User: This site mixes acidic side chains, exposed backbone and a hydrophobic loop, so a binder has to satisfy charge, hydrogen bonding and shape together. The target is a bacterial Suppressor of fused domain protein.

Target sequence: MDIAEYKRRYGESDDAAPGWDAIDARLREVYGEQEPRHWGSLIKYILGGPDPLDGISAYECESGGKPHLHFCTYGYSSLYYDEESVGAECSKFGFEMTFRLATPLPPTEEPNWVLNLLNNLARYVFKSGRWFEPYHWIPANGPIRVDYPTDLVGLAFALDPALAPIDTPHGRVEFIQAFGITANELERLKSKAATCEQVIEGHRRSNPLMVTELDRQDAEPAAAPDPAT

Starting minibinder: MTLEEVENNPKFKELAEKLRERLIEYFEENGEEFSEEYFEEIKFAFIVAVASRFSEKSIKRQFGDSFIELLKAIGMLDELLDVIKELHN

Co-folded model of the target and the binder:
């Protein structure tokens, strides 16, 4: 889209959001007429609010045989009218983050811990200037859900299998999915006994959408002999 | 409009007083204690929405579904949208 067409299409609207619209259009291709649950912010980050993301949406998904919520962020990419961003190769950080959480549908509890997780990751990116690419991984420095008995203590990242990259008027946006990993998986990554690609692609055989399950444990063929109890 | 121009506008001041009254009633009806800090946060969100000429779509995007649900429950969504329309005509 050239600058003249961009101005014609968006320039007379006070609240134009070409980047946001492009993200929503991709999600509509997957979810059709489903309206997501959407969270925003009363105080924008630039005005002193605590969270750098402009929004997070969650869609209900039954695909892949695992009922789950599919979260998508708004704020790592350029969302609003911005003539200087027109024709850029990448839209700001060049991605939005997704996360898929196994849960009964409709959900029986508010996913506030997921919102906190996604906002914590965004604070890291915005403060450090470092970003995530497919097959990156990080420790979560504790369980990914506080006060829940989960073995998931790290995150691995890959392209979202259902959300192909988009071209926006502000540049390309990829959808990078976070996936919860166990202490054992994290230790294998730290020791280089496995690559992040090996961990993720190993899971994809039985979990093609990379749905995070809080109760997941490592598959152990047999328990070690019990020490004297 | 600037945030200061909105905050000082007489029509906006009328809207903000109505918001306060409706929130007080809402908290009383739900057995909750009215929070002046919470009111000031919502009022600031209203200032931003008016200053930027937000549509209902943009209000939902910026502030979320719970915010829209609250405004509908206290009868303030249409009031906000009417003031936005009036101040930008």
């Amino acid at each position: 889209m050239d600058i003249a067409e961009y101005k014609r299409r968006y320039g007379e609207s006070d609240d134009a959001a070409p980047g946001w619209d492009a993200i929503d259009a991709r999600l509509r291709e997957v979810y059709g007429e489903q309206e997501p649950r959407h969270w925003g912010s009363l105080i924008k980050y630039i005005l002193g609010g605590p969270d750098p993301l402009d929004g997070i949406s969650a869609y209900e998904c039954e695909s892949g045989g695992k009922p789950h919520l599919h979260f998508c962020t708004y704020g790592y990419s350029s969302l609003y009218y911005d003539e200087e961003s027109v024709g850029a190769e990448c839209s700001k950080f060049g991605f939005e983050m997704t996360f898929r959480l196994a849960t009964p549908l409709p959900p029986t509890e508010e996913p506030n811990w997921v919102l906190n997780l996604l906002n914590n990751l965004a604070r890291y990116v915005f403060k450090s200037g470092r970003w995530f690419e497919p097959y990156h991984w990080i420790p979560a420095n504790g369980p990914i859900r506080v006060d829940y008995p989960t073995d998931l203590v790290g995150l691995a990242f890959a392209l979202d299998p259902a959300l192909a990259p988009i071209d926006t008027p502000h540049g390309r946006v990829e959808f990078i999915q976070a996936f919860g990993i166990t202490a054992n998986e994290l230790e294998r990554l730290k020791s280089k006994a496995a690559t992040c690609e090996q961990v993720i692609e190993g899971h994809r055989r039985s979990n093609p959408l990379m749905v995070t399950e809080l109760d997941r444990q490592d598959a152990e063929p047999a328990a070690a002999p019990d020490p004297a109890t | 409009m600037t945030l200061e121009e909105v905050e000082n506008n007489p029509k906006f001041k009328e809207l903000a007083e109505k918001l306060r009254e409706r929130l007080i009633e809402y908290f009383e009806e739900n057995g909750e204690e009215f929070s002046e800090e919470y009111f000031e946060e919502i009022k600031f969100a209203f200032i931003v929405a008016v200053a930027s000429r937000f549509s209902e779509k943009s209000i939902k995007r910026q502030f979320g579904d719970s915010f829209i649900e609250l405004l509908k429950a206290i009868g303030m969504l249409d009031e906000l949208l009417d003031v936005i329309k009036e101040l930008h005509n």

How does the binder sit?

Reply: Its fourth helix and the preceding loop face the target's Asp14, Asp15, Asp21 and Asp24. Its fifth helix meets the target strand at Arg37 and His38, and several phenylalanines cover the target's Leu42 and Leu47. All structures and binding changes here are computed, not measured.

User: Does Ser58Gly + Asp65Glu bring stronger binding?

Reply: No, predicted binding weakens sharply. The complex cannot be placed reliably, so any explanation is inference. Glycine removes the hydroxyl that bonds to the target's Asp15, and glutamate lengthens a side chain fitted against the target's Arg37 and His38. The start remains the working design.

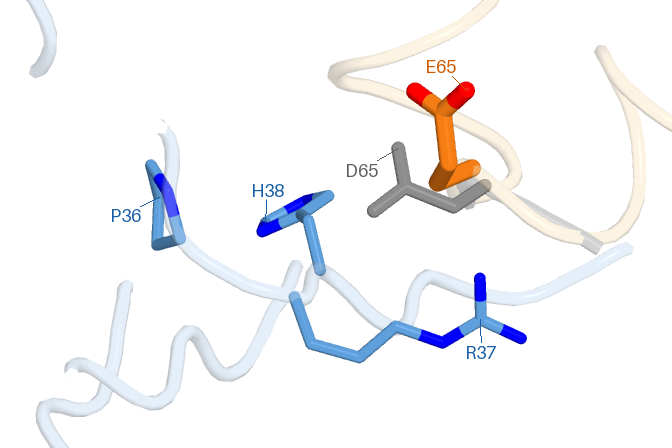
Asp65Glu, overlaid on the earlier pose, near target Pro36, Arg37 and His38, with the old side chain gray, the new orange and the target blue. In every panel, a dashed line is a polar contact in that particular model; the text counts only contacts that most of the models share.

User: With Gly64Ala + Phe67Tyr, is the binder less sticky?

Reply: Yes, much less in the model, with no dependable pose. The binder's loop residue Gly64 skims the target's His38 to Gly40, where a methyl may not fit. Tyrosine also adds a polar group to the ring covering the target's Leu42.

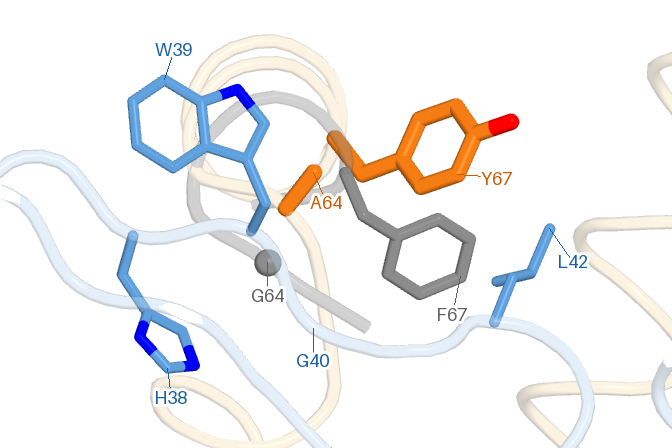
Gly64Ala + Phe67Tyr beside target His38, Trp39, Gly40 and Leu42.

User: Would Ala45Val + Arg53Pro + Phe54Leu + Asp65Lys make the complex more or less stable?

Reply: Far less stable, by prediction, and its arrangement is uncertain. Proline cannot keep the salt bridge to the target's Asp14, and lysine brings positive charge near the target's Arg37. The binder's Ala45 and Phe54 make only marginal contact.

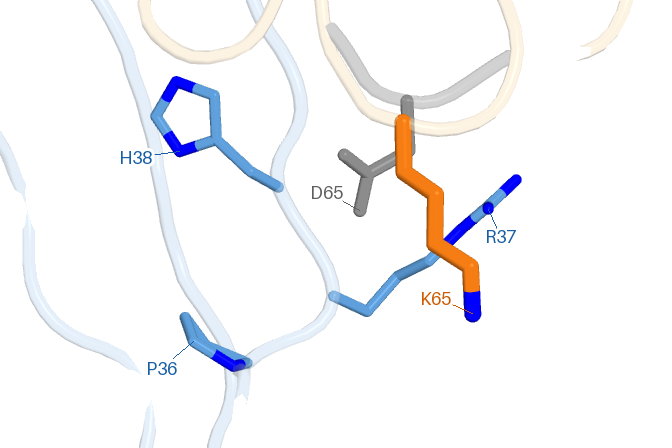
Asp65Lys, overlaid on the earlier pose, near target Pro36, Arg37 and His38.

User: Does Lys60Phe + Arg61Lys hold on more tightly?

Reply: Seemingly not; its predicted grip loosens greatly, leaving no clear pose. Phenylalanine gives up a salt bridge to the target's Glu35. The binder's Arg61 lies against the target's Trp20 and pairs with Asp21 and Asp24, which lysine may struggle to do without a broad guanidinium group.

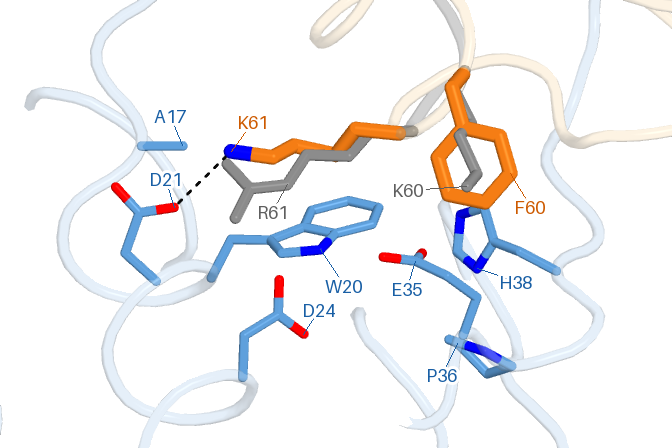
Lys60Phe + Arg61Lys near target Trp20, Asp21, Asp24 and Glu35.

User: How is binding affected by Phe54Val + Asp65Lys?

Reply: Very negatively, the model says, and the placement is unresolved. Charge reversal beside the target's Arg37 is again a suspect, but both lysine variants also shrink the binder's Phe54, so the effects cannot be separated.

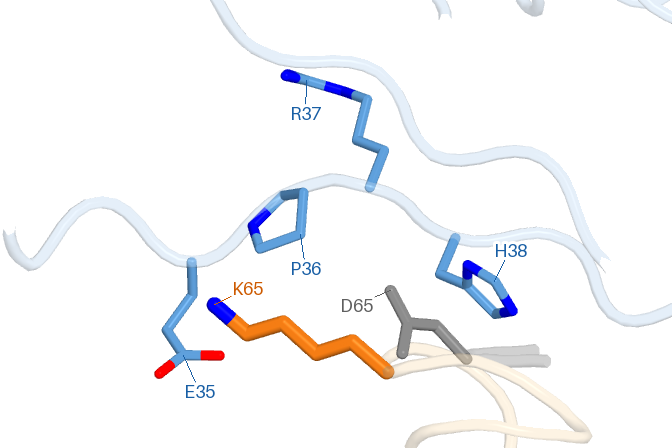
Asp65Lys near target Glu35, Arg37 and His38.

User: How would binding shift with Phe44Ile + Phe54Met + Phe63Tyr + Glu69Asp?

Reply: It is predicted to weaken greatly. The binder's Ile44 leaves the target's Leu47 for Leu42 and Ile43, the shorter Asp69 loses its salt bridge to Arg37, and Met54 stays peripheral. The binder's Tyr63 gains a hydrogen bond to the target's Leu42 backbone. However, the binder's Arg61 loses the target's Asp24, and its Gln62 loses backbone pairing with Ser41, suggesting an unfavorable shift in seating.

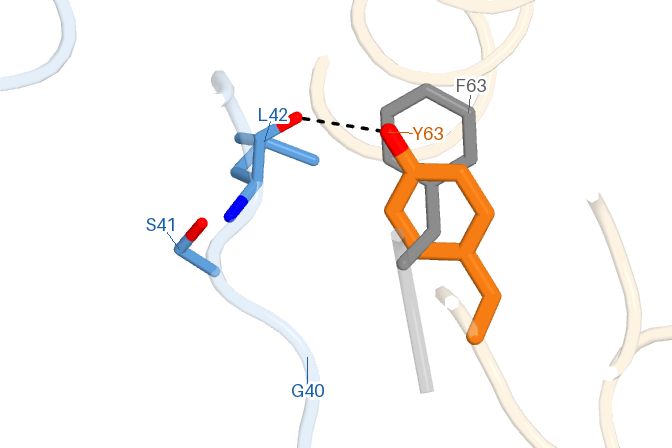
Phe63Tyr beside target Gly40, Ser41 and Leu42.

User: Does Gln62Phe + Asp65Tyr give stronger binding?

Reply: No, computed binding falls steeply, without a trustworthy pose. Both binder positions hydrogen-bond to target backbone, at Ser41 and His38 respectively. Rings remove the original polar groups and may crowd this close approach.

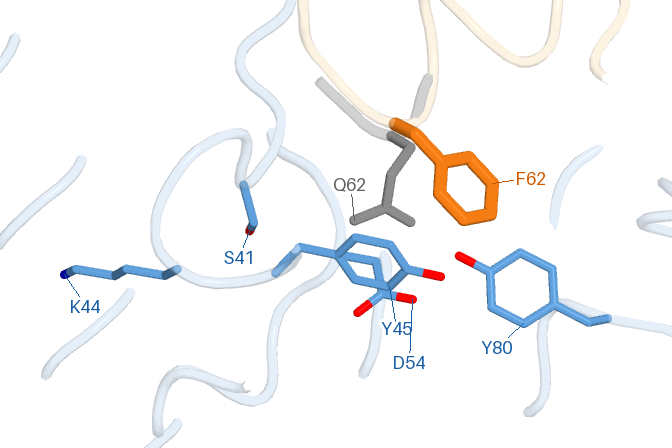
Gln62Phe near target Ser41, Lys44, Asp54 and Tyr80.

User: Is the Phe27Ala + Arg53Lys + Lys60Arg + Phe63Tyr variant less sticky?

Reply: No, it is predicted to be stickier, and becomes the working design. The binder's Lys53 keeps the salt bridge to the target's Asp14. Its Arg60 keeps Glu35 and adds a hydrogen bond to the Pro36 backbone, plausibly through arginine's extra donors. Its Tyr63 still covers the target's Leu42, while Ala27 has no steady contact. The binder's Asp65 also gains a salt bridge to the target's Arg37. No single mutation can take the credit.

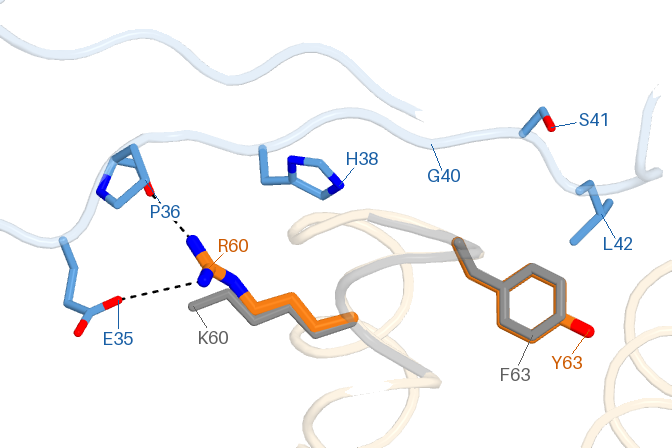
Lys60Arg + Phe63Tyr near target Glu35, Pro36 and Leu42.

User: Would Phe54Leu + Ser55Asn + Gln62Ile + Tyr63Phe make the complex more or less stable?

Reply: Much less stable in the prediction, with no settled arrangement. Asparagine may disturb the binder's hydrogen bonds to the target's Asp15, and isoleucine cannot replace glutamine's side-chain bond to the target's Ser41 backbone. Phe63 merely restores the binder's starting residue.

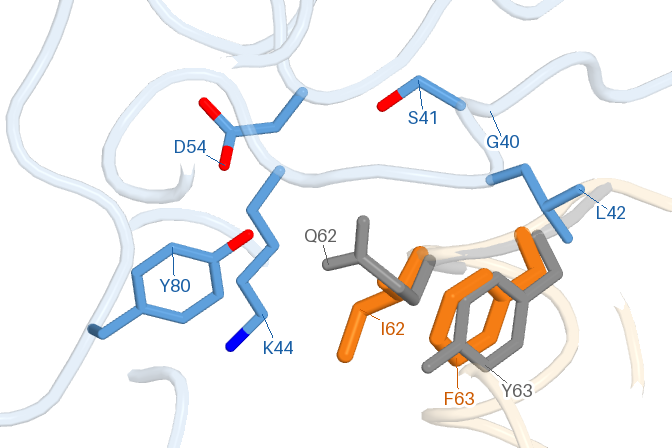
Gln62Ile + Tyr63Phe, overlaid on the earlier pose, near target Ser41, Leu42 and Lys44.

User: Does Glu7Lys + Ile42Val hold on more tightly?

Reply: Seemingly yes; the modelled grip tightens, and both mutations carry forward. The binder's Lys7 makes no steady contact, and its Val42 only grazes the target's Leu42, so direct contacts explain little. The effect may be indirect: the binder's Gln62 trades its side-chain bond to the target's Ser41 for hydrogen bonds to Lys44 and Tyr80.

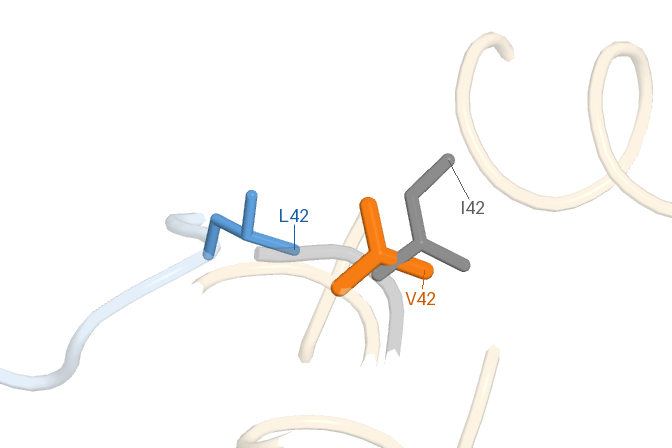
Binder Ile42Val beside target Leu42.

User: How is binding affected by Phe44Tyr + Ala45Trp + Ser55Lys + Gln62Met?

Reply: Very negatively, as computed. The binder's Trp45 reaches the target's Leu42, but its Phe67 loses that contact and its Tyr44 leaves Leu47. The binder's Lys55 keeps only the backbone bond to the target's Asp15, and its Met62 touches Lys44 and Tyr80 without hydrogen-bonding to them. Added bulk apparently cannot offset these losses.

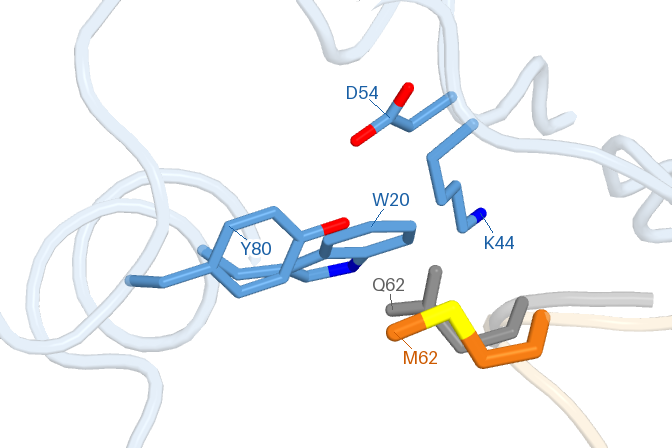
Gln62Met near target Trp20, Lys44, Asp54 and Tyr80.

User: How would binding shift with Glu41Gln + Phe44Leu?

Reply: It is expected to strengthen, making this the working design. The binder's Leu44 keeps the contact with the target's Leu47, and its Gln41 now spans Leu42 as well as Ile43. The binder's Tyr38 also settles against the target's Leu42, and its Tyr63 against Lys44. A neutral amide may suit this greasy patch better than a carboxylate, which is costly to strip of water.

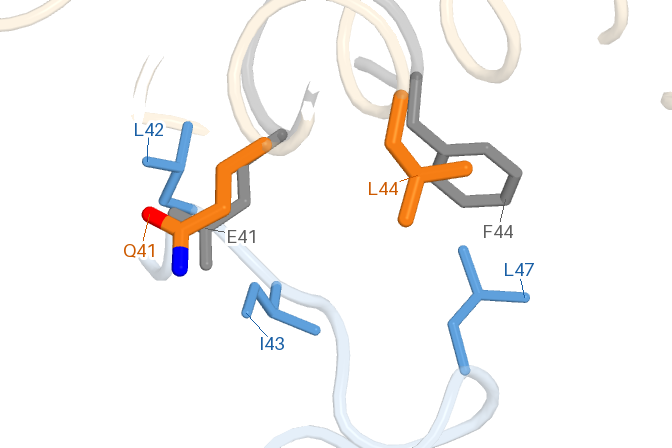
Glu41Gln + Phe44Leu against target Leu42, Ile43 and Leu47.

User: Does Ala45Tyr + Arg60Gln produce stronger binding?

Reply: No, predicted binding drops greatly and the pose becomes uncertain. By now the binder's Arg60 only brushes the target's His38, so no lost salt bridge explains this. Tyrosine may crowd the target's Leu42, or the lost positive charge may matter near this acidic surface.

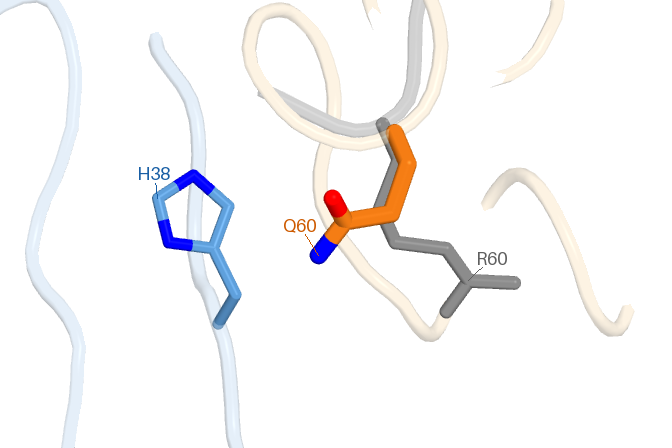
Arg60Gln beside target His38.

User: With Ser58Tyr + Ser66Gln, is the binder less sticky?

Reply: Yes, less sticky in the model. The binder's Tyr58 rests on the target's Asp15 without hydrogen-bonding, and the neighboring Ser55 loses its bonds there too. The binder's Gln66 drops serine's hydrogen bond to the target's Arg37. Short hydroxyl side chains seem better matched to these distances.

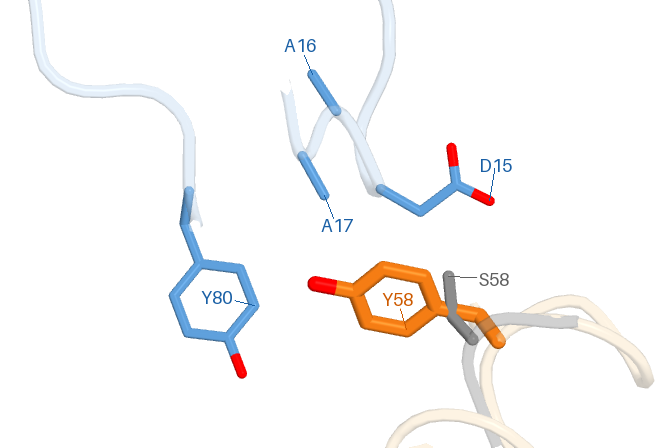
Ser58Tyr near target Asp15, Ala17 and Tyr80.

User: Would Ser58Asn + Gln62Phe + Asp65Trp + Glu69Tyr make the complex more or less stable?

Reply: Far less stable, by prediction. The binder's Phe62 and Trp65 add nonpolar contact with the target's Trp20 and Arg37, respectively, but lose the side-chain hydrogen bonds at both positions. Its Asn58 no longer bonds to the target's Asp15, and its Tyr69 finds no steady partner. Extra surface seems a poor trade for polar pairing.

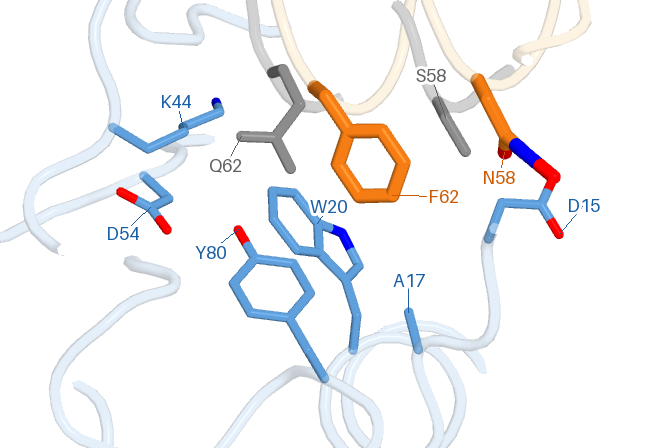
Gln62Phe + Ser58Asn near target Asp15, Trp20, Lys44 and Tyr80.

User: Which design is best overall?

Reply: The one completed by Glu41Gln + Phe44Leu, predicted to bind far better than the start, with a confidently modelled interface. It also carries Glu7Lys + Phe27Ala + Ile42Val + Arg53Lys + Lys60Arg + Phe63Tyr.

Final sequence: MTLEEVKNNPKFKELAEKLRERLIEYAEENGEEFSEEYFEQVKLAFIVAVASKFSEKSIRRQYGDSFIELLKAIGMLDELLDVIKELHN

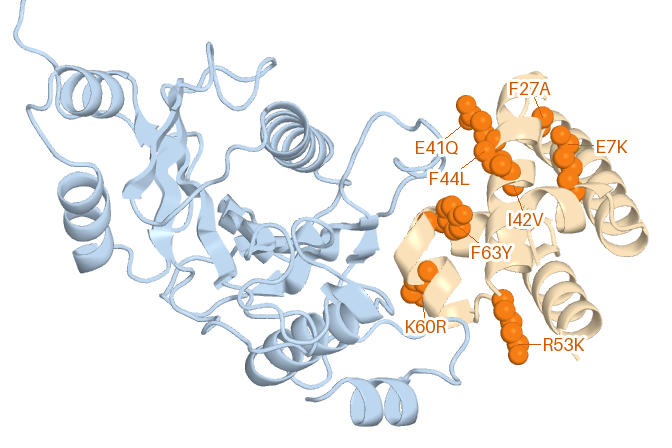
The final complex, target pale blue and binder pale orange, with side chains that differ from the start as orange spheres.

User: What does this target want from a binder?

Reply: The predictions favor positive binder residues at the acidic patch: Lys53 for the target's Asp14, and Arg61 for Asp21, Asp24 and Trp20. They favor small hydroxyls at binder positions 55 and 58 for the target's Asp15, and at 66 for Arg37. The binder's Gln62 and Asp65 supply polar links to the target's Ser41, Lys44, Tyr80 and His38. Over the target's Leu42, Ile43 and Leu47, the favored cover is the binder's Tyr38, neutral Gln41, Leu44, Tyr63 and Phe67.

Every step replacing the binder's Ser55, Ser58, Gln62 or Asp65, or enlarging Ala45, is predicted to weaken binding. Those mutations always come with others, so the caution is an inference: avoid trading fitted hydrogen bonds for bulk.